# Side-chain substitutions in a minibinder against a Eubacteriales DNA-binding protein

The target was a DNA-binding protein from Eubacteriales, or possibly one domain of it, with the sequence: MVNLKPKTKNWLDIAQDDFEVAGYLFEKKKYLYCIFFCQQTIEKAIKAVYFEKYNKTPPRKHDLMALAGAVGILPELDEATKDFFDLLSQYYLESRYAEDRDAMVISCTGPLTKNLLNKAGELLTWLENKLK

The starting design was a 71-residue minibinder: MTDEELEELAKEVAGMSDEEADEEMGPVIYYLVEEEDYKSIYKLFRKIKENERLLEIFFEIYFQALAEAEQ

Backbone model:
């Protein structure tokens, strides 16, 4: 029986909310924003696992590979997932500046974004299962 | 923040110019990011998401707040 700590559940609820936001933004064709929230989804889901495992406030980091290292899940990730984490982290870093965002919006296509959204959903489920 | 406070903010900014809405939402979003109160950020998003103008203002502030919080 899983009886998550309150702060773990809070992080997980936020991750699930972020994923809902990502789906909404995809339907609105706001692809860069959708991808941004895909990164947020995975970040918060990892932080949920971190808090449950260590009973400590997660690092205030946004680099998904760094967070995966901190929580100890790197050995479980295949190369495609590591590439995905790096890509989302790069989108997060570059989207924070208006100049970079304008260029990025042009490159974010529907097919690319749908692929990333689907992968984020799969990884959210995978991370949720680690809390069971 | 309470849902009532966020609803009041959303109603107020809907009637404002872009500059006024930015000035009103900015401090709130910065505070919520600093406190890591992402549930309140999500609630605000839900109240404005159908207003394209406000949504763009929200994201510009949110991106900037996240970047500055890393400092």
């Amino acid at each position: 029986m899983v009886n998550l700590k309150p702060k773990t559940k809070n992080w997980l609820d936020i991750a699930q909310d972020d994923f809902e936001v990502a789906g909404y933004l995809f339907e609105k064709k706001k692809y860069l924003y959708c991808i941004f929230f895909c990164q947020q989804t995975i970040e918060k889901a990892i932080k949920a696992v971190y808090f449950e495992k260590y009973n400590k406030t997660p690092p205030r980091k946004h680099d998904l590979m760094a967070l995966a290292g901190a929580v100890g899940i790197l050995p479980e990730l295949d190369e495609a997932t590591k590439d995905f984490f790096d890509l989302l982290s790069q989108y997060y870093l570059e989207s924070r500046y208006a100049e970079d965002r304008d260029a990025m919006v042009i490159s974010c296509t529907g097919p690319l974004t749908k692929n990333l959204l689907n992968k984020a959903g799969e990884l959210l489920t995978w991370l949720e299962n680690k809390l069971k | 923040m309470t849902d009532e406070e966020l609803e009041e903010l959303a109603k107020e900014v809907a009637g404002m110019s872009d500059e006024e809405a930015d000035e009103e939402m900015g401090p709130v979003i910065y505070y919520l990011v600093e406190e890591e109160d992402y549930k309140s950020i999500y609630k605000l998003f839900r109240k404005i998401k159908e207003n394209e103008r406000l949504l763009e203002i929200f994201f510009e502030i949110y991106f900037q707040a996240l970047a500055e919080a890393e400092q």

The site was largely helical, with nonpolar and aromatic target residues, including I14, V21, L25, Y33, F36 and F37, bordered by acidic D13, D17 and E20 and basic K28, K30, R96 and R101. The binder met it mainly through helices 3 and 4 and the loop between them. All structures, and all judgments of whether binding rose, fell or held, came from computation rather than measurement. Each mutant was made from, and compared with, the best design up to that point, called the working design.

## Aromatic residues of helices 3 and 4

Introduced into the starting binder, Y38F was a predicted setback for binding. In helix 3, the tyrosine had rested against target I14 and K44, and phenylalanine kept both while also reaching W11. Although binder E52 lost its salt bridge to target K28, the local contacts did not explain the cost of removing the hydroxyl.

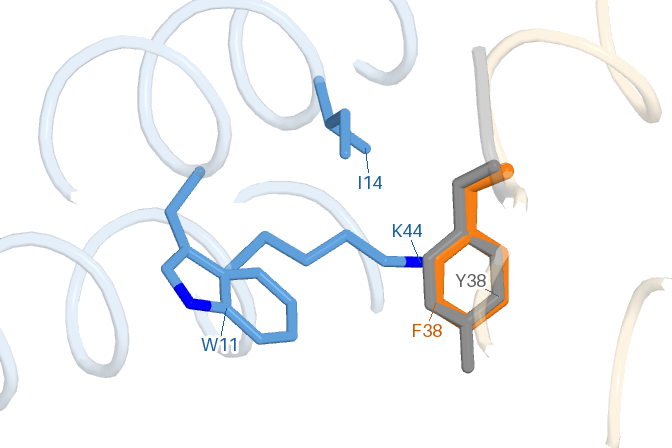
Binder substitution Y38F, with the old side chain in gray, the new one in orange and target W11, I14 and K44 in blue. These views use one predicted model apiece and draw its polar contacts as dashes; the text follows the consensus of the predictions, so the two can differ.

When the binder was modified by F59M, its computed affinity rose sharply. The helix 4 phenylalanine had touched target L25, Y33 and F37. Methionine retained the two aromatic partners, while binder F45 and L55 took over L25 and binder Y62 reached target F36. A flexible, unbranched side chain may have allowed its neighbors to settle more closely than the rigid ring had. This mutant became the working design.

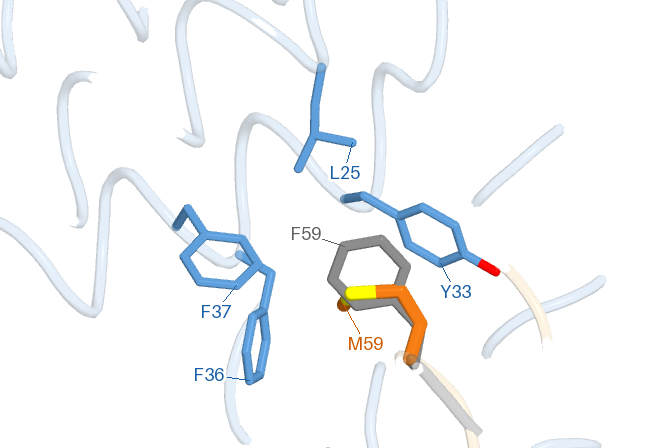
F59M with target L25, Y33, F36 and F37.

Following Y38M, the modelled complex was far less stable. The tyrosine now lay against target W11, I14 and K44, whereas methionine only grazed I14. This patch seemed to need a broad, flat ring, which can cover both nonpolar side chains and the hydrocarbon stem of a lysine.

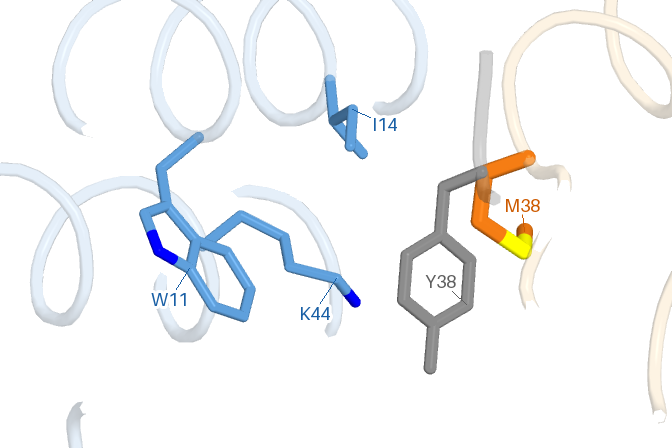
Y38M with target W11, I14 and K44.

## The connecting loop and the far end of helix 4

In the presence of E50Y/Y62Q, predicted binding appeared greatly diminished. In the loop, binder residue 50 exchanged a hydrogen bond to target Y24 for one to E20 and gained packing against V21 and Y24. In helix 4, glutamine kept the tyrosine's contact with target F36 but lost F37, and binder E36 also parted from target R60. Poorer coverage of the phenylalanines was a plausible cause, though the substitutions were not separated.

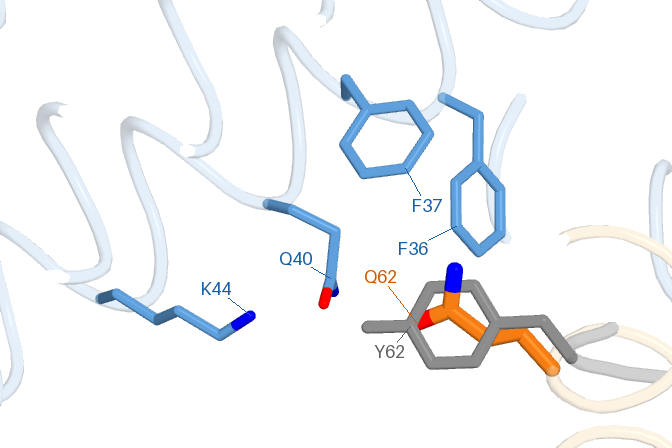
Y62Q with target F36, F37, Q40 and K44.

Swapping in Y38F/E68D/E70D left a binder predicted to be weaker. F38 held target I14 and K44 but not W11, and binder residue 68 had no steady partner in either form. Near the end of helix 4, D70 preserved the salt bridge to target R96 and replaced packing against target H62 with a hydrogen bond. Since Y38F had been unfavorable alone, the aspartates were not necessarily responsible.

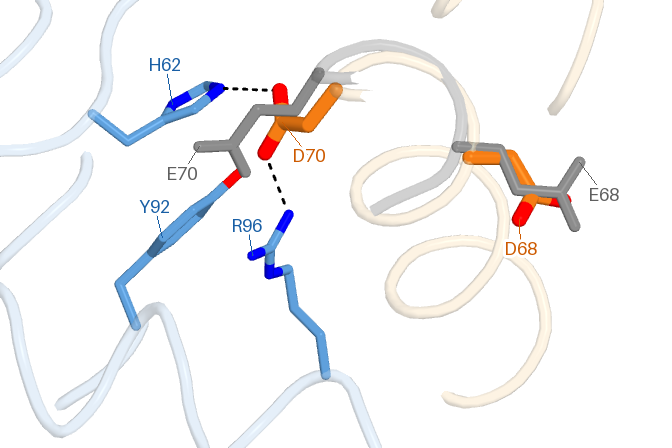
E70D and E68D with target H62, Y92 and R96.

Our calculations indicated that L66Q was neutral toward complex formation. The helix 4 leucine had leaned on target F36. Glutamine instead hydrogen-bonded to target Q40, formed a backbone hydrogen bond with target H62 and touched Y92, while binder Y62 gained hydrogen bonds to Q40 and K44. Polar groups must shed water to pair, which may explain why these bonds brought no net benefit. Leucine was retained.

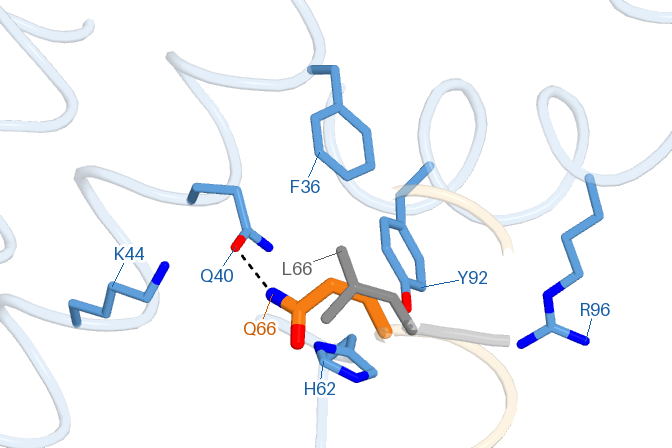
L66Q with target F36, Q40, K44, H62, Y92 and R96.

Y62L was a severe setback for predicted binding. Where the tyrosine had spanned target F36 and F37, leucine made only glancing contact with F37. Nonpolar character alone was apparently insufficient, and this single substitution suggested that the position needed the reach and flat face of a ring.

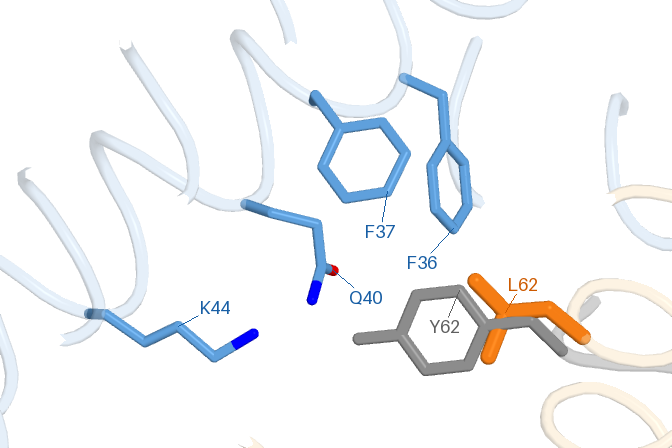
Y62L with target F36, F37, Q40 and K44.

## The central face and its charged borders

With Y42N/E60Y/Y62F, computed affinity held steady. In helix 3, Y42 had touched target D17 and V21 and hydrogen-bonded to E20; asparagine gave up V21 and E20 but formed hydrogen bonds to D17 and D18. In helix 4, Y60 merely brushed target R101, the glutamate's former salt-bridge partner. F62 still covered target F36 and F37, consistent with the ring mattering more than its hydroxyl. Gains and losses could have cancelled, and the mutant was not carried forward.

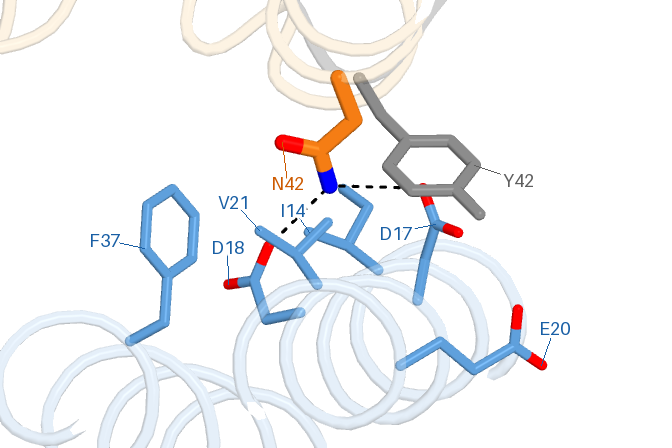
Y42N with target I14, D17, D18, E20, V21 and F37.

After Y38F/L55F/E60K, the predicted complex was much less stable. F38 kept the tyrosine's partners, and in helix 4, F55 extended the leucine's contact with target L25 to K30 and Y33. However, binder F45 lost L25 and binder E56 lost its packing against Y33, possibly through crowding. K60 also abandoned the salt bridge to target R101 and placed a like charge nearby. Any of the substitutions could have contributed.

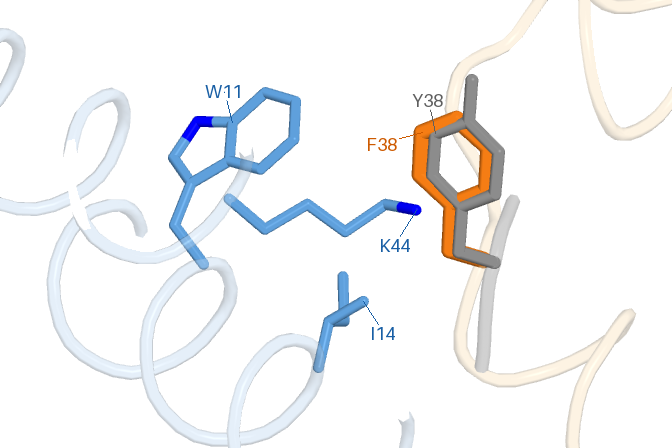
Y38F with target W11, I14 and K44.

With Y42R/F45M in helix 3, modelled binding appeared strongly diminished. Despite the acidic target surface nearby, arginine formed no salt bridge, skimming I14 and D18 and losing the tyrosine's contacts with D17, E20 and V21. Methionine kept the phenylalanine's hold on target V21 and L25 but traded Y24 for F37. Binder K39 also lost its salt bridge to target D13, suggesting that the pair had loosened this helix against the target.

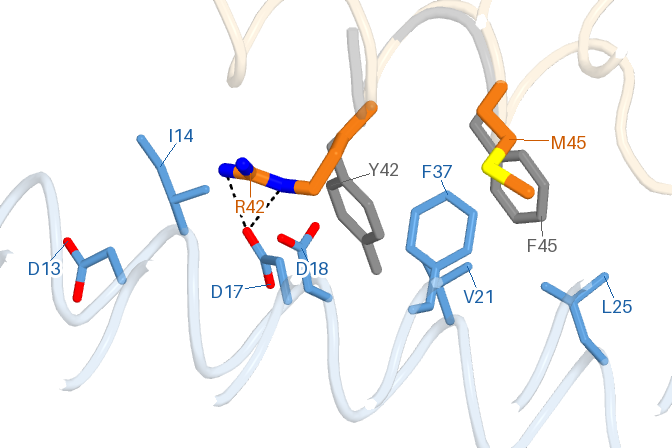
Y42R and F45M with target D13, I14, D17, D18, V21, L25 and F37.

The combination E52D/L55I/E70D, all in helix 4, yielded a binder predicted to be stronger. Residue 52 switched its salt bridge from target K30 to K28, and residue 55 moved from target L25 to K28, K30 and Y33. D70 again hydrogen-bonded to target H62 while keeping R96, and binder M59 gained target F36. Shorter acids and a compact branched side chain may have seated the helix better, although none could be credited individually. This became the working design.

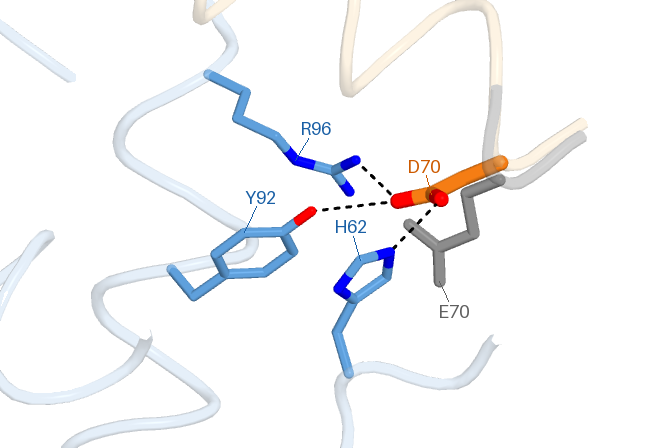
E70D with target H62, Y92 and R96.

The calculations indicated that Y42V/F63I favored complex formation. Valine kept target D17 and V21 without the hydrogen bond to E20, and binder R46 gained a salt bridge to D17. In helix 4, isoleucine retained the phenylalanine's contacts with target Y33, F36 and R96 but released S95 and R101. Smaller nonpolar residues thus seemed sufficient to cover these patches, though their separate effects were unknown. Both were carried into the working design.

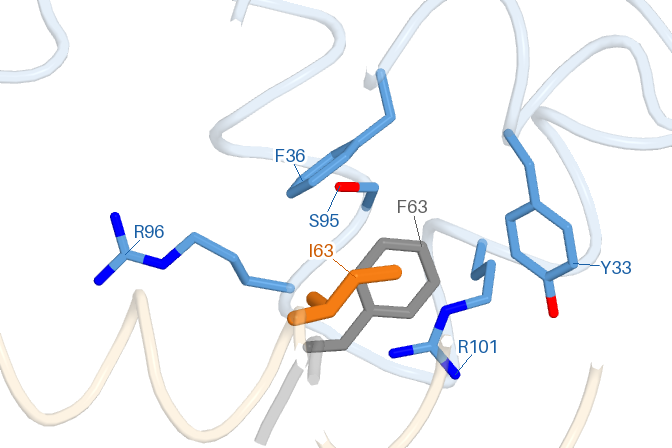
F63I with target Y33, F36, S95, R96 and R101.

## The polar rim and the surroundings of target Y33

K39N/E50R/I63D was a setback for computed binding. In helix 3, asparagine kept the lysine's hydrogen bond to target N10 and its contact with I14, but lost the salt bridge to D13. Binder residue 50 remained marginal to target Y24. D63 lost target Y33 and paired with R96, while the salt bridges from binder D70 to R96 and from binder E60 to R101 disappeared. The new acid may simply have competed with existing ones, at the price of placing charge against target F36.

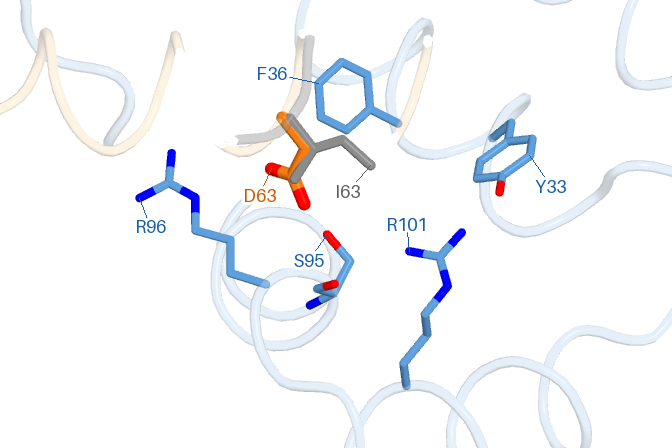
I63D with target Y33, F36, S95, R96 and R101.

On modification by E50K, predicted affinity was essentially unchanged. The loop glutamate had scarcely reached target Y24, and lysine made similarly faint contact with Y24 and K28. Tolerance of a charge reversal suggested a position facing mostly solvent, and the working design stood.

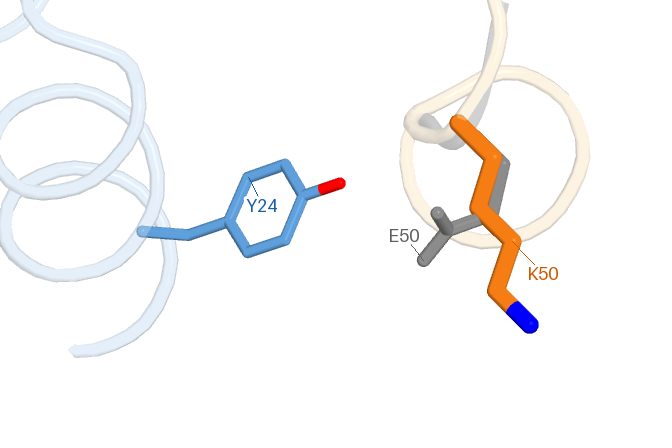
E50K with target Y24.

Following E56V, the complex was predicted to be far less stable. No reliable binding arrangement emerged, so the mutant's contacts could not be described. The helix 4 glutamate had formed a salt bridge with target K30 and had both hydrogen-bonded to and lain against Y33. Valine lacks the charge and length for this role and is less suited to a helix, which offered likely but unconfirmed explanations.

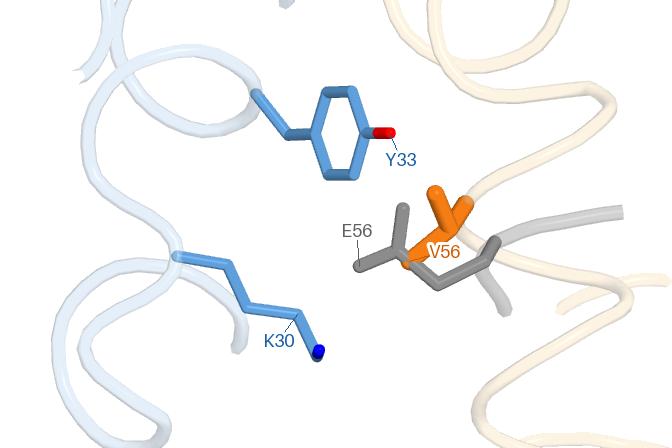
E56V, laid onto the earlier design's pose, with target K30 and Y33.

In the presence of E50D/E56D/Y62K, computed binding appeared diminished. Binder residue 50 still only skirted target Y24. The shorter D56 kept the salt bridge to target K30 but lost Y33, which binder E60 picked up. K62 retained target F37 but lost the tyrosine's contact with F36 and its hydrogen bond to Q40. Both helix 4 losses agreed with earlier results, although their shares could not be assigned.

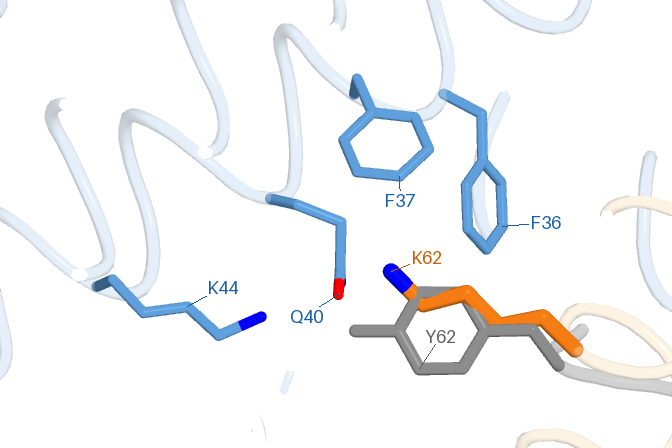
Y62K with target F36, F37, Q40 and K44.

Swapping in Y38F/K49R left predicted binding much like that of the working design. F38 preserved the contacts with target W11, I14 and K44. In the loop, arginine reproduced the lysine's packing and backbone hydrogen bond with target Y24, as suited another long, basic side chain. The earlier cost of Y38F may have depended on its surroundings or been offset here; the contacts did not say which. Neither substitution was kept.

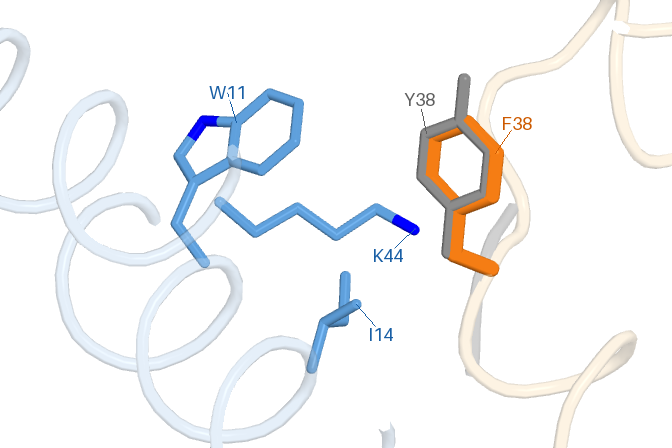
Y38F with target W11, I14 and K44.

Our calculations found E60Q neutral toward complex formation. The salt bridge to target R101 gave way to slight contact with Y33 and R101, and binder E56 lost its salt bridge to target K30. These ion pairs may have contributed little by themselves, implying that the damage from E56V involved more than lost charge. Glutamate was retained.

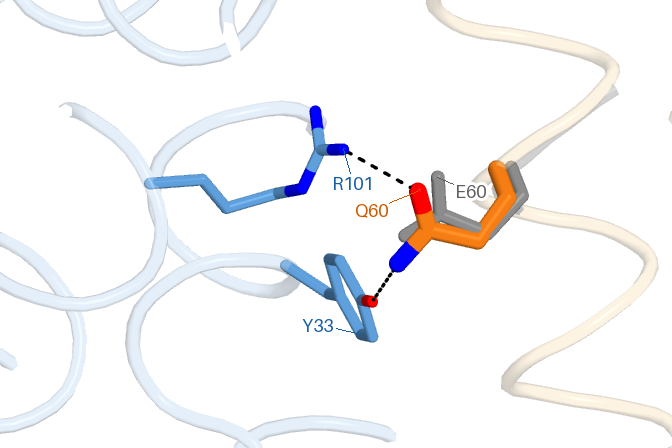
E60Q with target Y33 and R101.

## The complete interface

The best design overall carried Y42V/E52D/L55I/F59M/F63I/E70D. It was predicted to bind far better than the starting design, with a confidently modelled interface, and its sequence was: MTDEELEELAKEVAGMSDEEADEEMGPVIYYLVEEEDYKSIVKLFRKIKENDRLIEIFMEIYIQALAEADQ

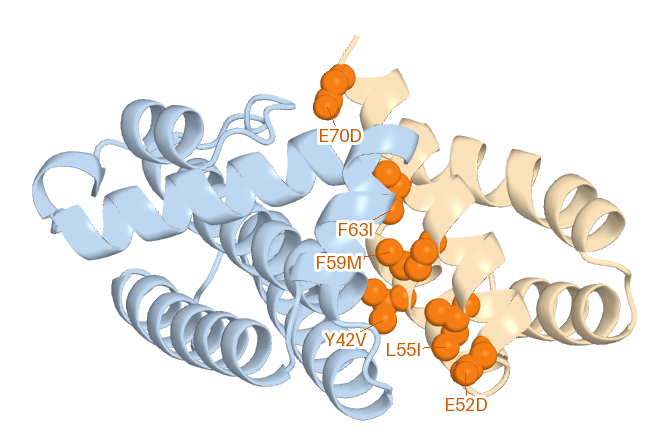
The whole final complex, with the target in pale blue, the binder in pale orange and side chains that differ from the start as orange spheres.

The predictions favored an aromatic ring at binder position 38, preferably tyrosine, against target W11, I14 and K44, and another at 62 across target F36 and F37. At 59, they favored flexible methionine against target Y33, F36 and F37. Compact branched residues suited binder positions 42, 55 and 63, though these were assessed only in combinations, and binder F45 remained over target V21, Y24 and L25.

Around this core, the models favored glutamate at binder position 56, long enough to reach both target K30 and Y33. The best design also set basic residues at 39 and 46 against target D13, D17 and E20, and aspartates at 52 and 70 against target K28 and R96. Binder positions 50, 60 and 66 each tolerated a polar substitution without predicted gain. The predictions argued against removing the rings at 38 or 62, shortening residue 56 and, less certainly, introducing charge at 42 or 63 or a positive charge at 60.